Mutating a helical minibinder against a bacterial HEPN domain

A tryptophan on a loop, beside helices rich in aspartate and glutamate, marked this site on a bacterial HEPN domain-containing protein. All structures and binding changes described here came from computation, and none was measured in the lab.

Target: MDKKHLLVHEWMTKAEHDLGLAELAITNKPEYKDLICFHCQQSAEKYLKAYLILLNIQFKKSHSLIYLLDLLAEKESVLDSLYETAEILEDYGVEVRYPGDWTQLTAEDIHEAYQAALKIKEFIKQKIN

Starting binder, 63 residues: SKKYRQRLLKPIKIARSHKKMGKVLRQMNEAKGKGMSEEQGASFKRNFAKLAAELAAVKAEKV

Structure prediction before any mutation:
Amino acid sequence: MDKKHLLVHEWMTKAEHDLGLAELAITNKPEYKDLICFHCQQSAEKYLKAYLILLNIQFKKSHSLIYLLDLLAEKESVLDSLYETAEILEDYGVEVRYPGDWTQLTAEDIHEAYQAALKIKEFIKQKIN
Amino acid sequence: SKKYRQRLLKPIKIARSHKKMGKVLRQMNEAKGKGMSEEQGASFKRNFAKLAAELAAVKAEKV
Repeated sequence: MDKKHLLVHEWMTKAEHDLGLAELAITNKPEYKDLICFHCQQSAEKYLKAYLILLNIQFKKSHSLIYLLDLLAEKESVLDSLYETAEILEDYGVEVRYPGDWTQLTAEDIHEAYQAALKIKEFIKQKIN
Repeated sequence: SKKYRQRLLKPIKIARSHKKMGKVLRQMNEAKGKGMSEEQGASFKRNFAKLAAELAAVKAEKV
């Protein structure tokens, strides 16, 4: 197995663990809303990075899903709905630094974030597998 | 293109920004009912002002 496919597998595994942690927290610690949304965004970010690596597309350090989709769009058609899905998660890639700041997340928000992350996971798994 | 993508996402960003601002207002009203501190009030005002500035910036984006 070559180094590229090992690296792709490592990114996919890390992405799966982020989504699994978010799912576990939704069930068991739904009050951790900012962390749930953060890990949903992290899962999507890592899945997109895994696919960019598979396609030999270089990317800089970034948490922006829109940026990663823009890079992908240079190689293949990217649906508007995928951009809309990524926009749902885009703001969650930045860690909240102060108590009370940006902590107005709701139960609806965490479920929306989870569904968005799942949609990006399924898109990437369709492409890679 | 970037212009097409910005046109697509602009109304979504505006709607999400309004949703965030509405959440801040609801939480501020709840805190007022419980005896909101001066520090809590300042935090709510900063958060709302930050969101309002972000909304204005999104609205100013040329598409």

The binder had two helices, and the first lay along the target, offering arginines and lysines to its carboxylates. Each mutant was made from the best design so far, the working design, and compared with it.

Mutant 1. L9→M/K13→N/K50→I changed a binder leucine resting on the target's I66, Y83 and E87, a lysine against E87, and another grazing D101. The predicted effect was negative. The model could not place the mutant reliably, so there were no new contacts to read, and no single mutation could be blamed.

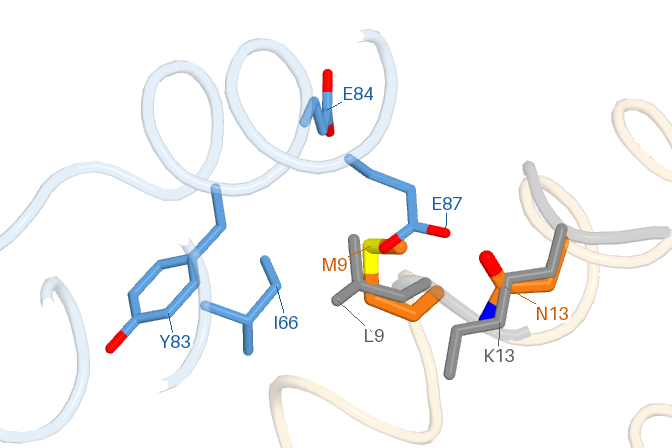
L9→M and K13→N overlaid on the earlier design's pose near I66, Y83, E84 and E87, with old side chains gray, new ones orange and target residues blue. Here and below, any dashes link polar atoms that lie close in one sampled model; the text counts only contacts that most of the models share.

Mutant 2. In R16→E/Q27→K, the binder's original arginine had touched target I88, hydrogen-bonded to its backbone and paired with E112, while the glutamine had leaned on Q104. The pair was expected to reduce affinity. The binding mode became uncertain. A carboxylate facing E112 could be repulsive, though that mutation was not tested alone.

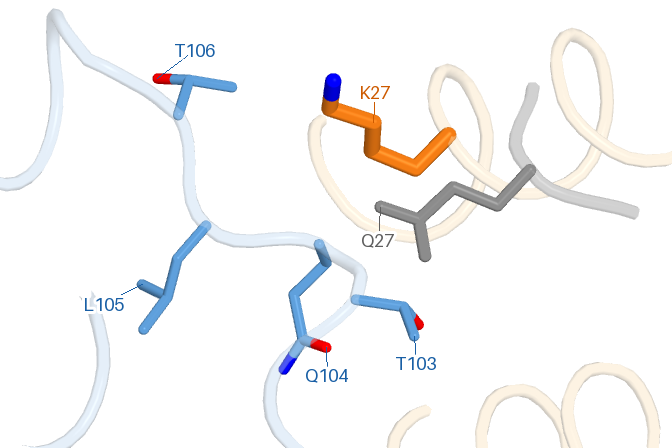
Q27→K near target T103, Q104, L105 and T106.

Mutant 3. L9→Q altered only the leucine lying on target I66, Y83 and E87. It was predicted to be harmful. No dependable complex emerged; a flexible, polar amide probably covered I66 and Y83 less well.

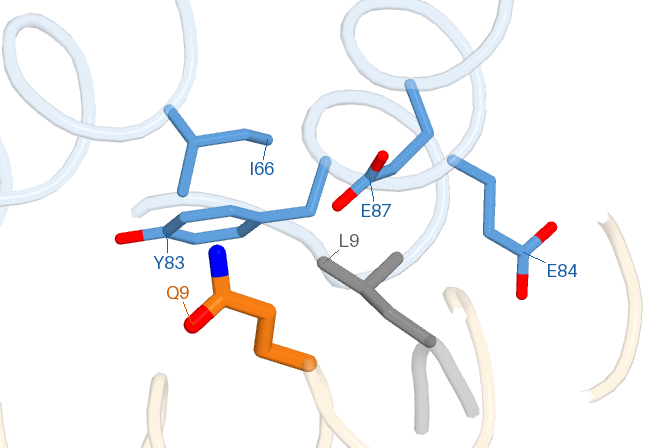
L9→Q beside target I66, Y83, E84 and E87.

Mutant 4. Y4→Q/K20→G/K50→T replaced a tyrosine that touched and hydrogen-bonded to target D80, a lysine paired with D91, and the lysine brushing D101. It scored below the working design, still the starting sequence. Its placement was again unreliable. Glycine cannot make a salt bridge and tends to destabilize helices, which may have contributed.

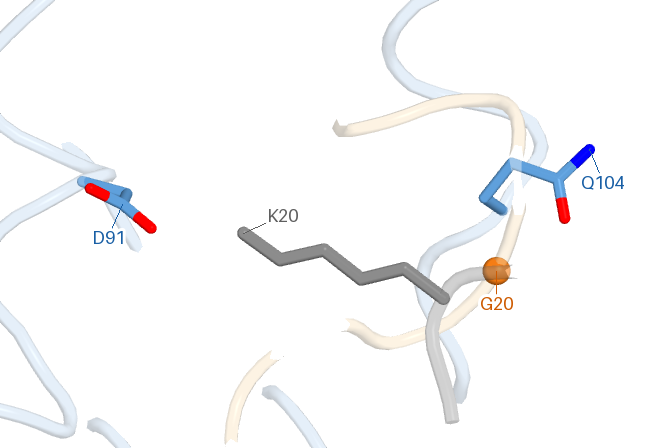
K20→G with target D91 and Q104.

Mutant 5. Y4→R/S17→L/K59→E exchanged the tyrosine on target D80 and two residues with no lasting target contact. The combination was expected to enhance affinity greatly and became the working design. R4 formed a salt bridge with D80, while L17 and E59 stayed out of contact. The binder's second helix also engaged the target loop: S43 hydrogen-bonded to the G100 backbone, N47 to D101, and F44 settled against the tryptophan, W102. Arginine was a natural partner for D80, but the credit belonged to the three mutations together.

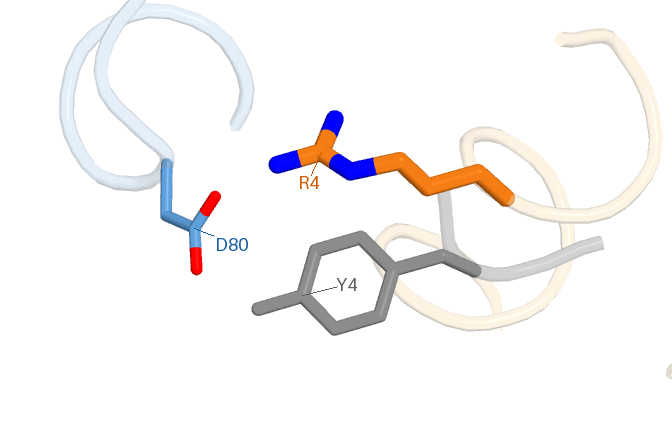
Y4→R beside target D80.

Mutant 6. N47→Q lengthened a binder amide that hydrogen-bonded to target D101 and T103. It was predicted to be harmless but no better, and was not kept. Q47 lay against D101 and W102 without those bonds. Binder S43 switched its G100 bond to D101 and F44 left W102, while V24 reached T103 and R46 reached D101. The gains apparently offset the losses.

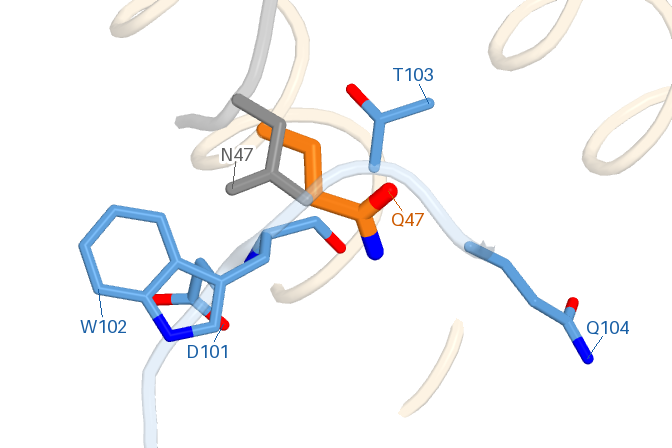
N47→Q along target D101, W102, T103 and Q104.

Mutant 7. R5→W/K19→Y/Q40→V replaced an arginine that paired with target D70 and touched I66 and Y83, a lysine now paired with E112, and a glutamine on W102. The predicted effect was negative. W5 kept the same neighbours and hydrogen-bonded to D70, and Y19 bonded to D109, but V40 lost its hold on the target. The R4–D80 and N47–D101 links from binder to target also went. Neutral hydrogen bonds may have been poor substitutes for salt bridges on so acidic a surface.

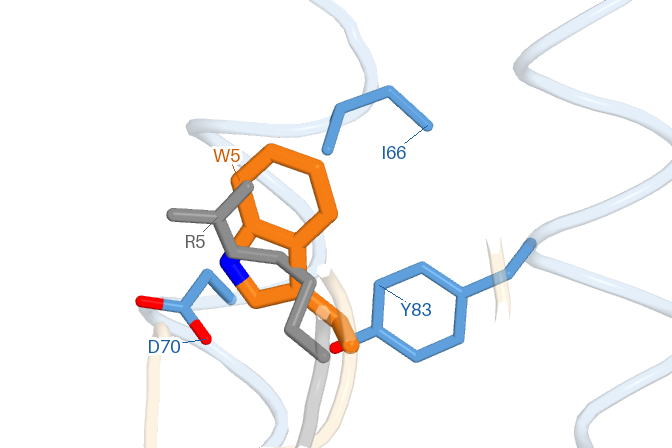
R5→W among target I66, D70 and Y83.

Mutant 8. P11→K/A42→E changed two binder residues that had no regular contact with the target. The pair was predicted to be advantageous and was carried forward. Neither new side chain engaged the target, but binder I12 gained Y83, while R5 left I66 and K13 left E87. Removing a proline may have regularized the first helix, although the contacts did not explain the gain and neither mutation was isolated.

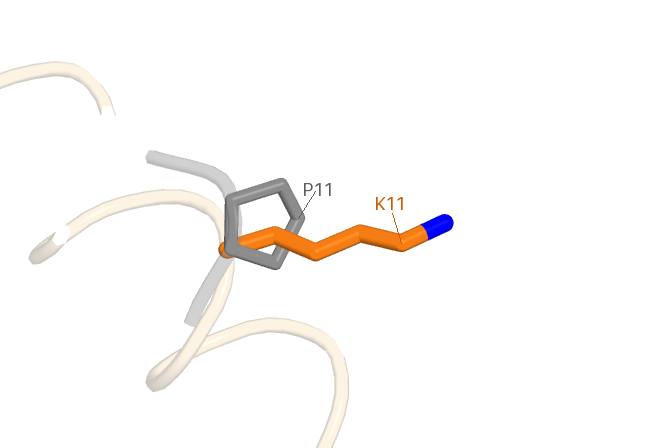
P11→K, with no target residue near enough to draw.

Mutant 9. R7→K swapped one basic residue for another at a position clear of the target. It was predicted to be tolerated, scoring about level, and R7 stayed. The lysine made no persistent contact either and preserved the charge.

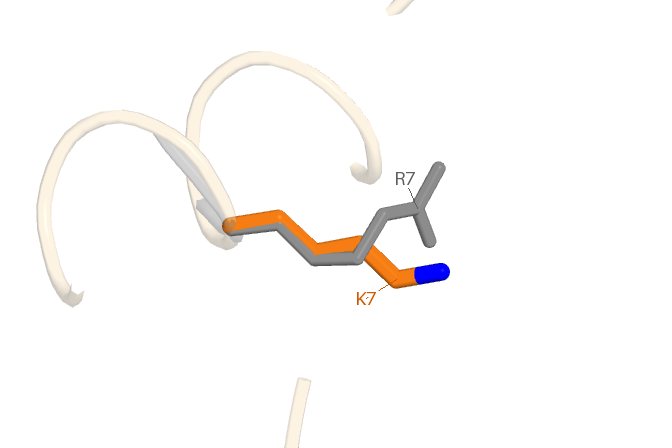
R7→K, with no target residue within drawing range.

Mutant 10. S43→V replaced a serine that nestled against target W102 and hydrogen-bonded to the backbone of G100 and W102. It was expected to reduce affinity sharply. Valine made no stable contact, and the binder also lost the bonds from N47 to D101 and from R16 to the I88 backbone. The hydroxyl seemed to anchor the loop, which a branched hydrocarbon could not do.

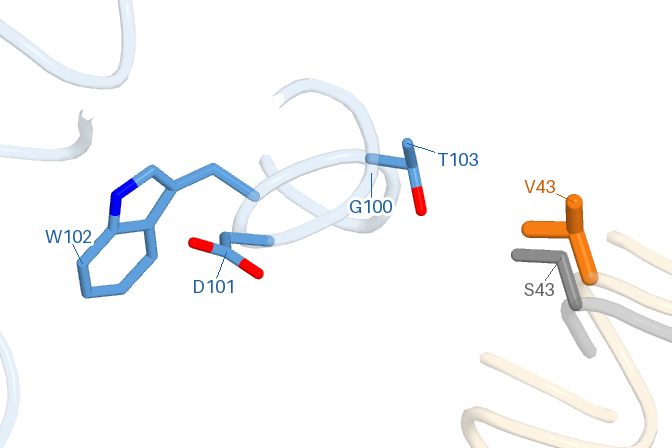
S43→V facing target G100, D101, W102 and T103.

Mutant 11. L9→H changed the leucine that by now rested on target I66 and Y83. It was predicted to be helpful and entered the working design. Histidine kept both contacts and added a hydrogen bond to D70, while binder R5 came off Y83. Its ring probably combined packing with a well-placed polar group, something the flexible glutamine had not achieved in the starting background.

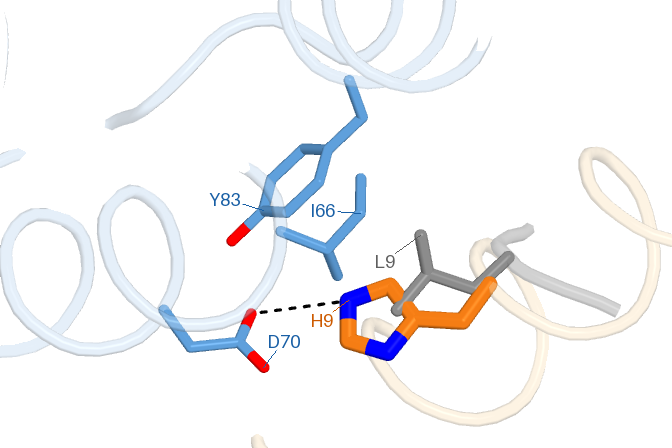
L9→H with target I66, D70 and Y83.

Mutant 12. R5→V shortened an arginine that now bridged target D70 and E74 and lay against A73. It scored far below the working design. Valine touched only Y83, and a small hydrophobic contact was presumably little compensation for the lost charge pairing.

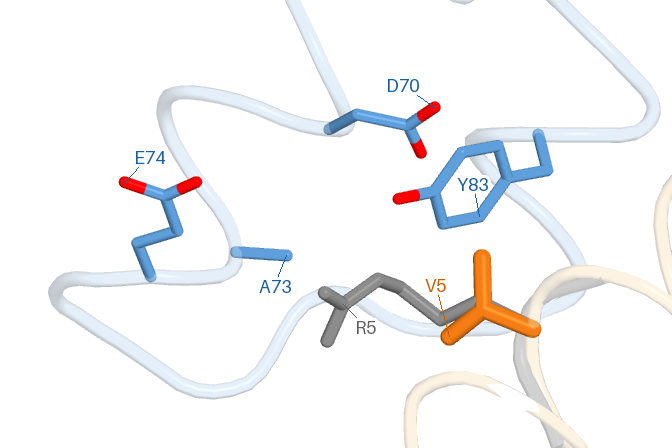
R5→V near target D70, A73, E74 and Y83.

Mutant 13. H9→F/I12→F replaced the histidine on target I66, Y83 and D70 and the isoleucine on Y83, E84 and E87. The predicted effect was strongly negative. F9 retained only I66, whereas F12 kept the isoleucine's partners; binder R5 regained Y83 and K13 regained E87. The missing D70 hydrogen bond or crowding by the rings could have been responsible.

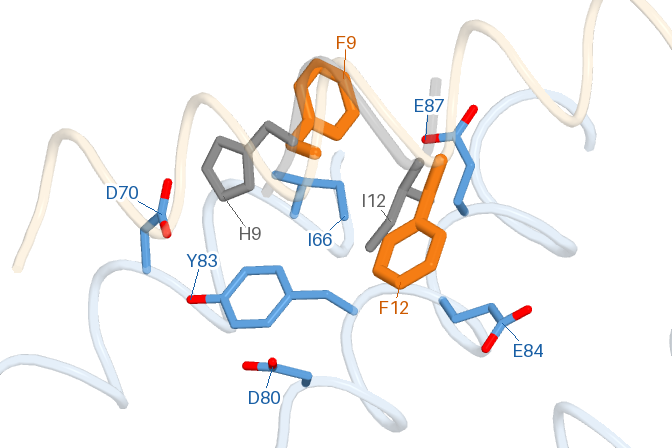
H9→F and I12→F against target I66, D70, D80, Y83, E84 and E87.

Mutant 14. R5→W/R16→L/N47→Q replaced the arginine on target D70, A73 and E74, the arginine on E87, I88 and E112, and the asparagine bonded to D101 and T103. The trio was predicted to be severely damaging. No trustworthy pose was found. Since N47→Q alone had been neutral earlier, the lost arginines were the likelier cause.

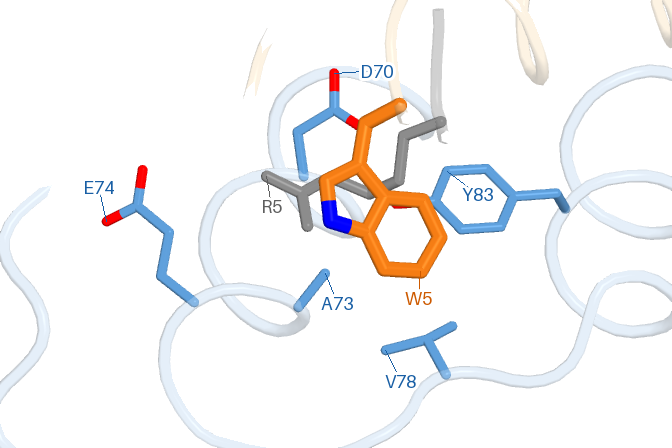
R5→W near target D70, A73, E74, V78 and Y83.

Mutant 15. S43→Y put an aromatic ring in place of the serine bonded to the backbone of target G100 and W102. It was expected to reduce affinity. Tyrosine spread over D101, W102 and T103 and hydrogen-bonded to D101, while binder Q27 reached T103 and N47 lost its D101 bond. These contacts may have made it less costly than valine, but neither substitute reproduced serine's backbone bonds.

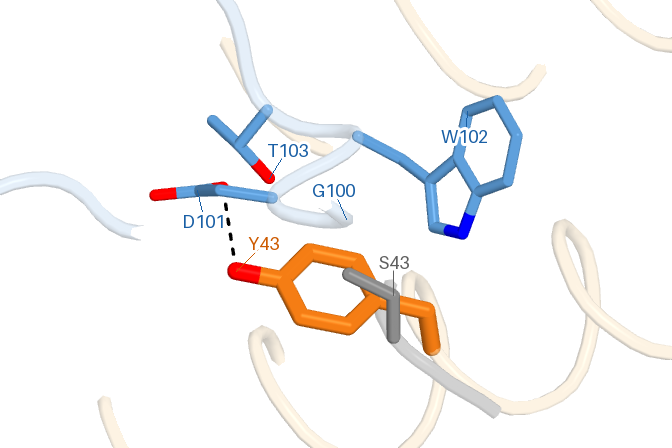
S43→Y facing target G100, D101, W102 and T103.

Mutant 16. K13→F replaced a lysine that only skimmed target E87. It was predicted to be very harmful. Phenylalanine skimmed E87 too, so the contacts offered no explanation. Lysine may have supplied longer-range attraction to the acidic surface.

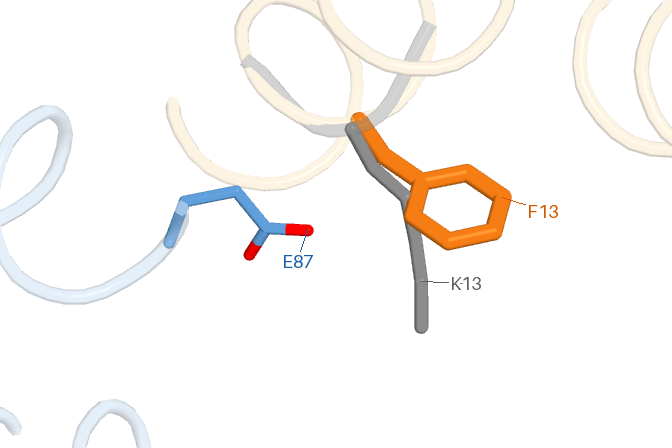
K13→F near target E87.

Mutant 17. R16→F/N47→R changed the arginine that touched target E87, bonded to the I88 backbone and paired with E112, along with the asparagine holding D101 and T103. It scored far below the working design. The binder shifted, with F16 keeping only the packing on E87 and I88, and both R47 and S43 bonding to Q104. Binder K23 picked up E112, but R4 lost D80, Q27 lost its bond to the Q104 backbone, and Q40 left W102. Losing polar anchors on both helices plausibly let the binder slide.

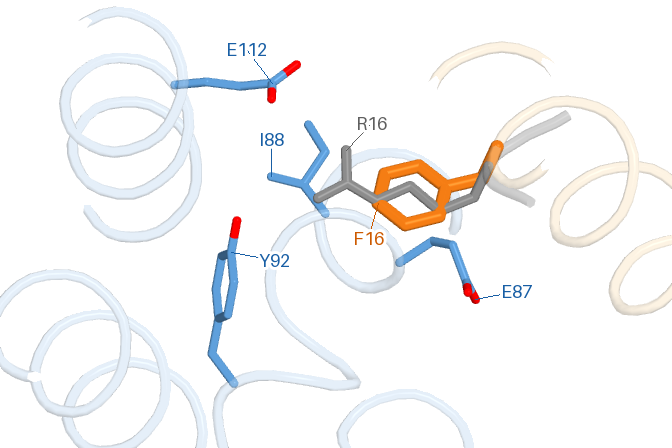
R16→F among target E87, I88, Y92 and E112.

Mutant 18. R5→L/K20→Q neutralized the arginine paired with target D70 and E74 and the lysine paired with D91. The predicted effect was negative. L5 rested on Y83, Q20 scarcely reached D91, and binder I12 lost E84. The missing salt bridges were the likely cost, though the two mutations could not be weighed separately.

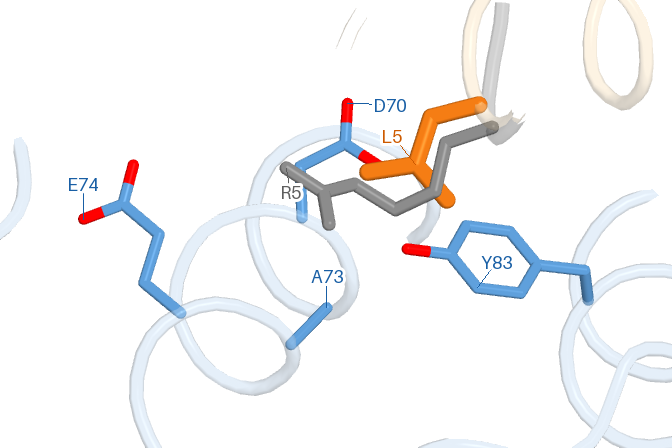
R5→L near target D70, A73, E74 and Y83.

The best design overall was mutant 11, carrying Y4→R/L9→H/P11→K/S17→L/A42→E/K59→E. It scored far above the starting binder, and its interface was modelled with confidence.

Final binder: SKKRRQRLHKKIKIARLHKKMGKVLRQMNEAKGKGMSEEQGESFKRNFAKLAAELAAVEAEKV

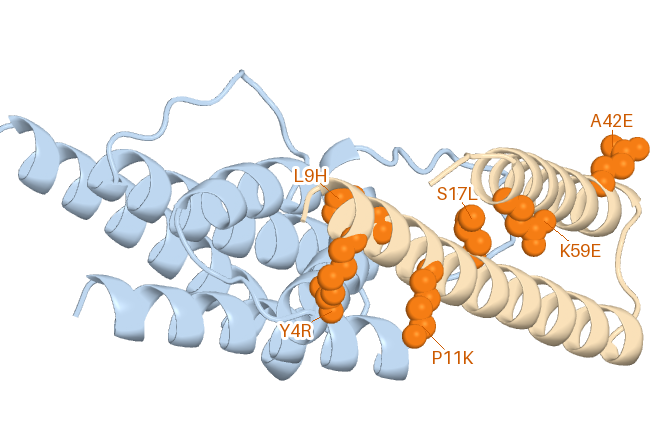
The final complex, with the target pale blue, the binder pale orange and side chains differing from the start as orange spheres.

The predictions favored a first helix with long, basic side chains facing the target's acids: R4 at D80, R5 at D70 and E74, R16 and K19 at E112, K20 at D91 and K23 at D109. The evidence was most direct for R5, and K13 was also worth keeping despite its faint contact. Between these charges, binder L8, H9 and I12 packed around target Y83, with position 9 best served by a ring that could also hydrogen-bond to D70.

At the target loop, the model preferred a small hydroxyl at binder position 43 to bond with the backbone, with Q40 and F44 against W102 and Q27 on Q104. Either amide, asparagine or glutamine, served at 47. The predictions argued against trading interface charges for hydrophobic groups, enlarging S43, and pairing phenylalanines at 9 and 12.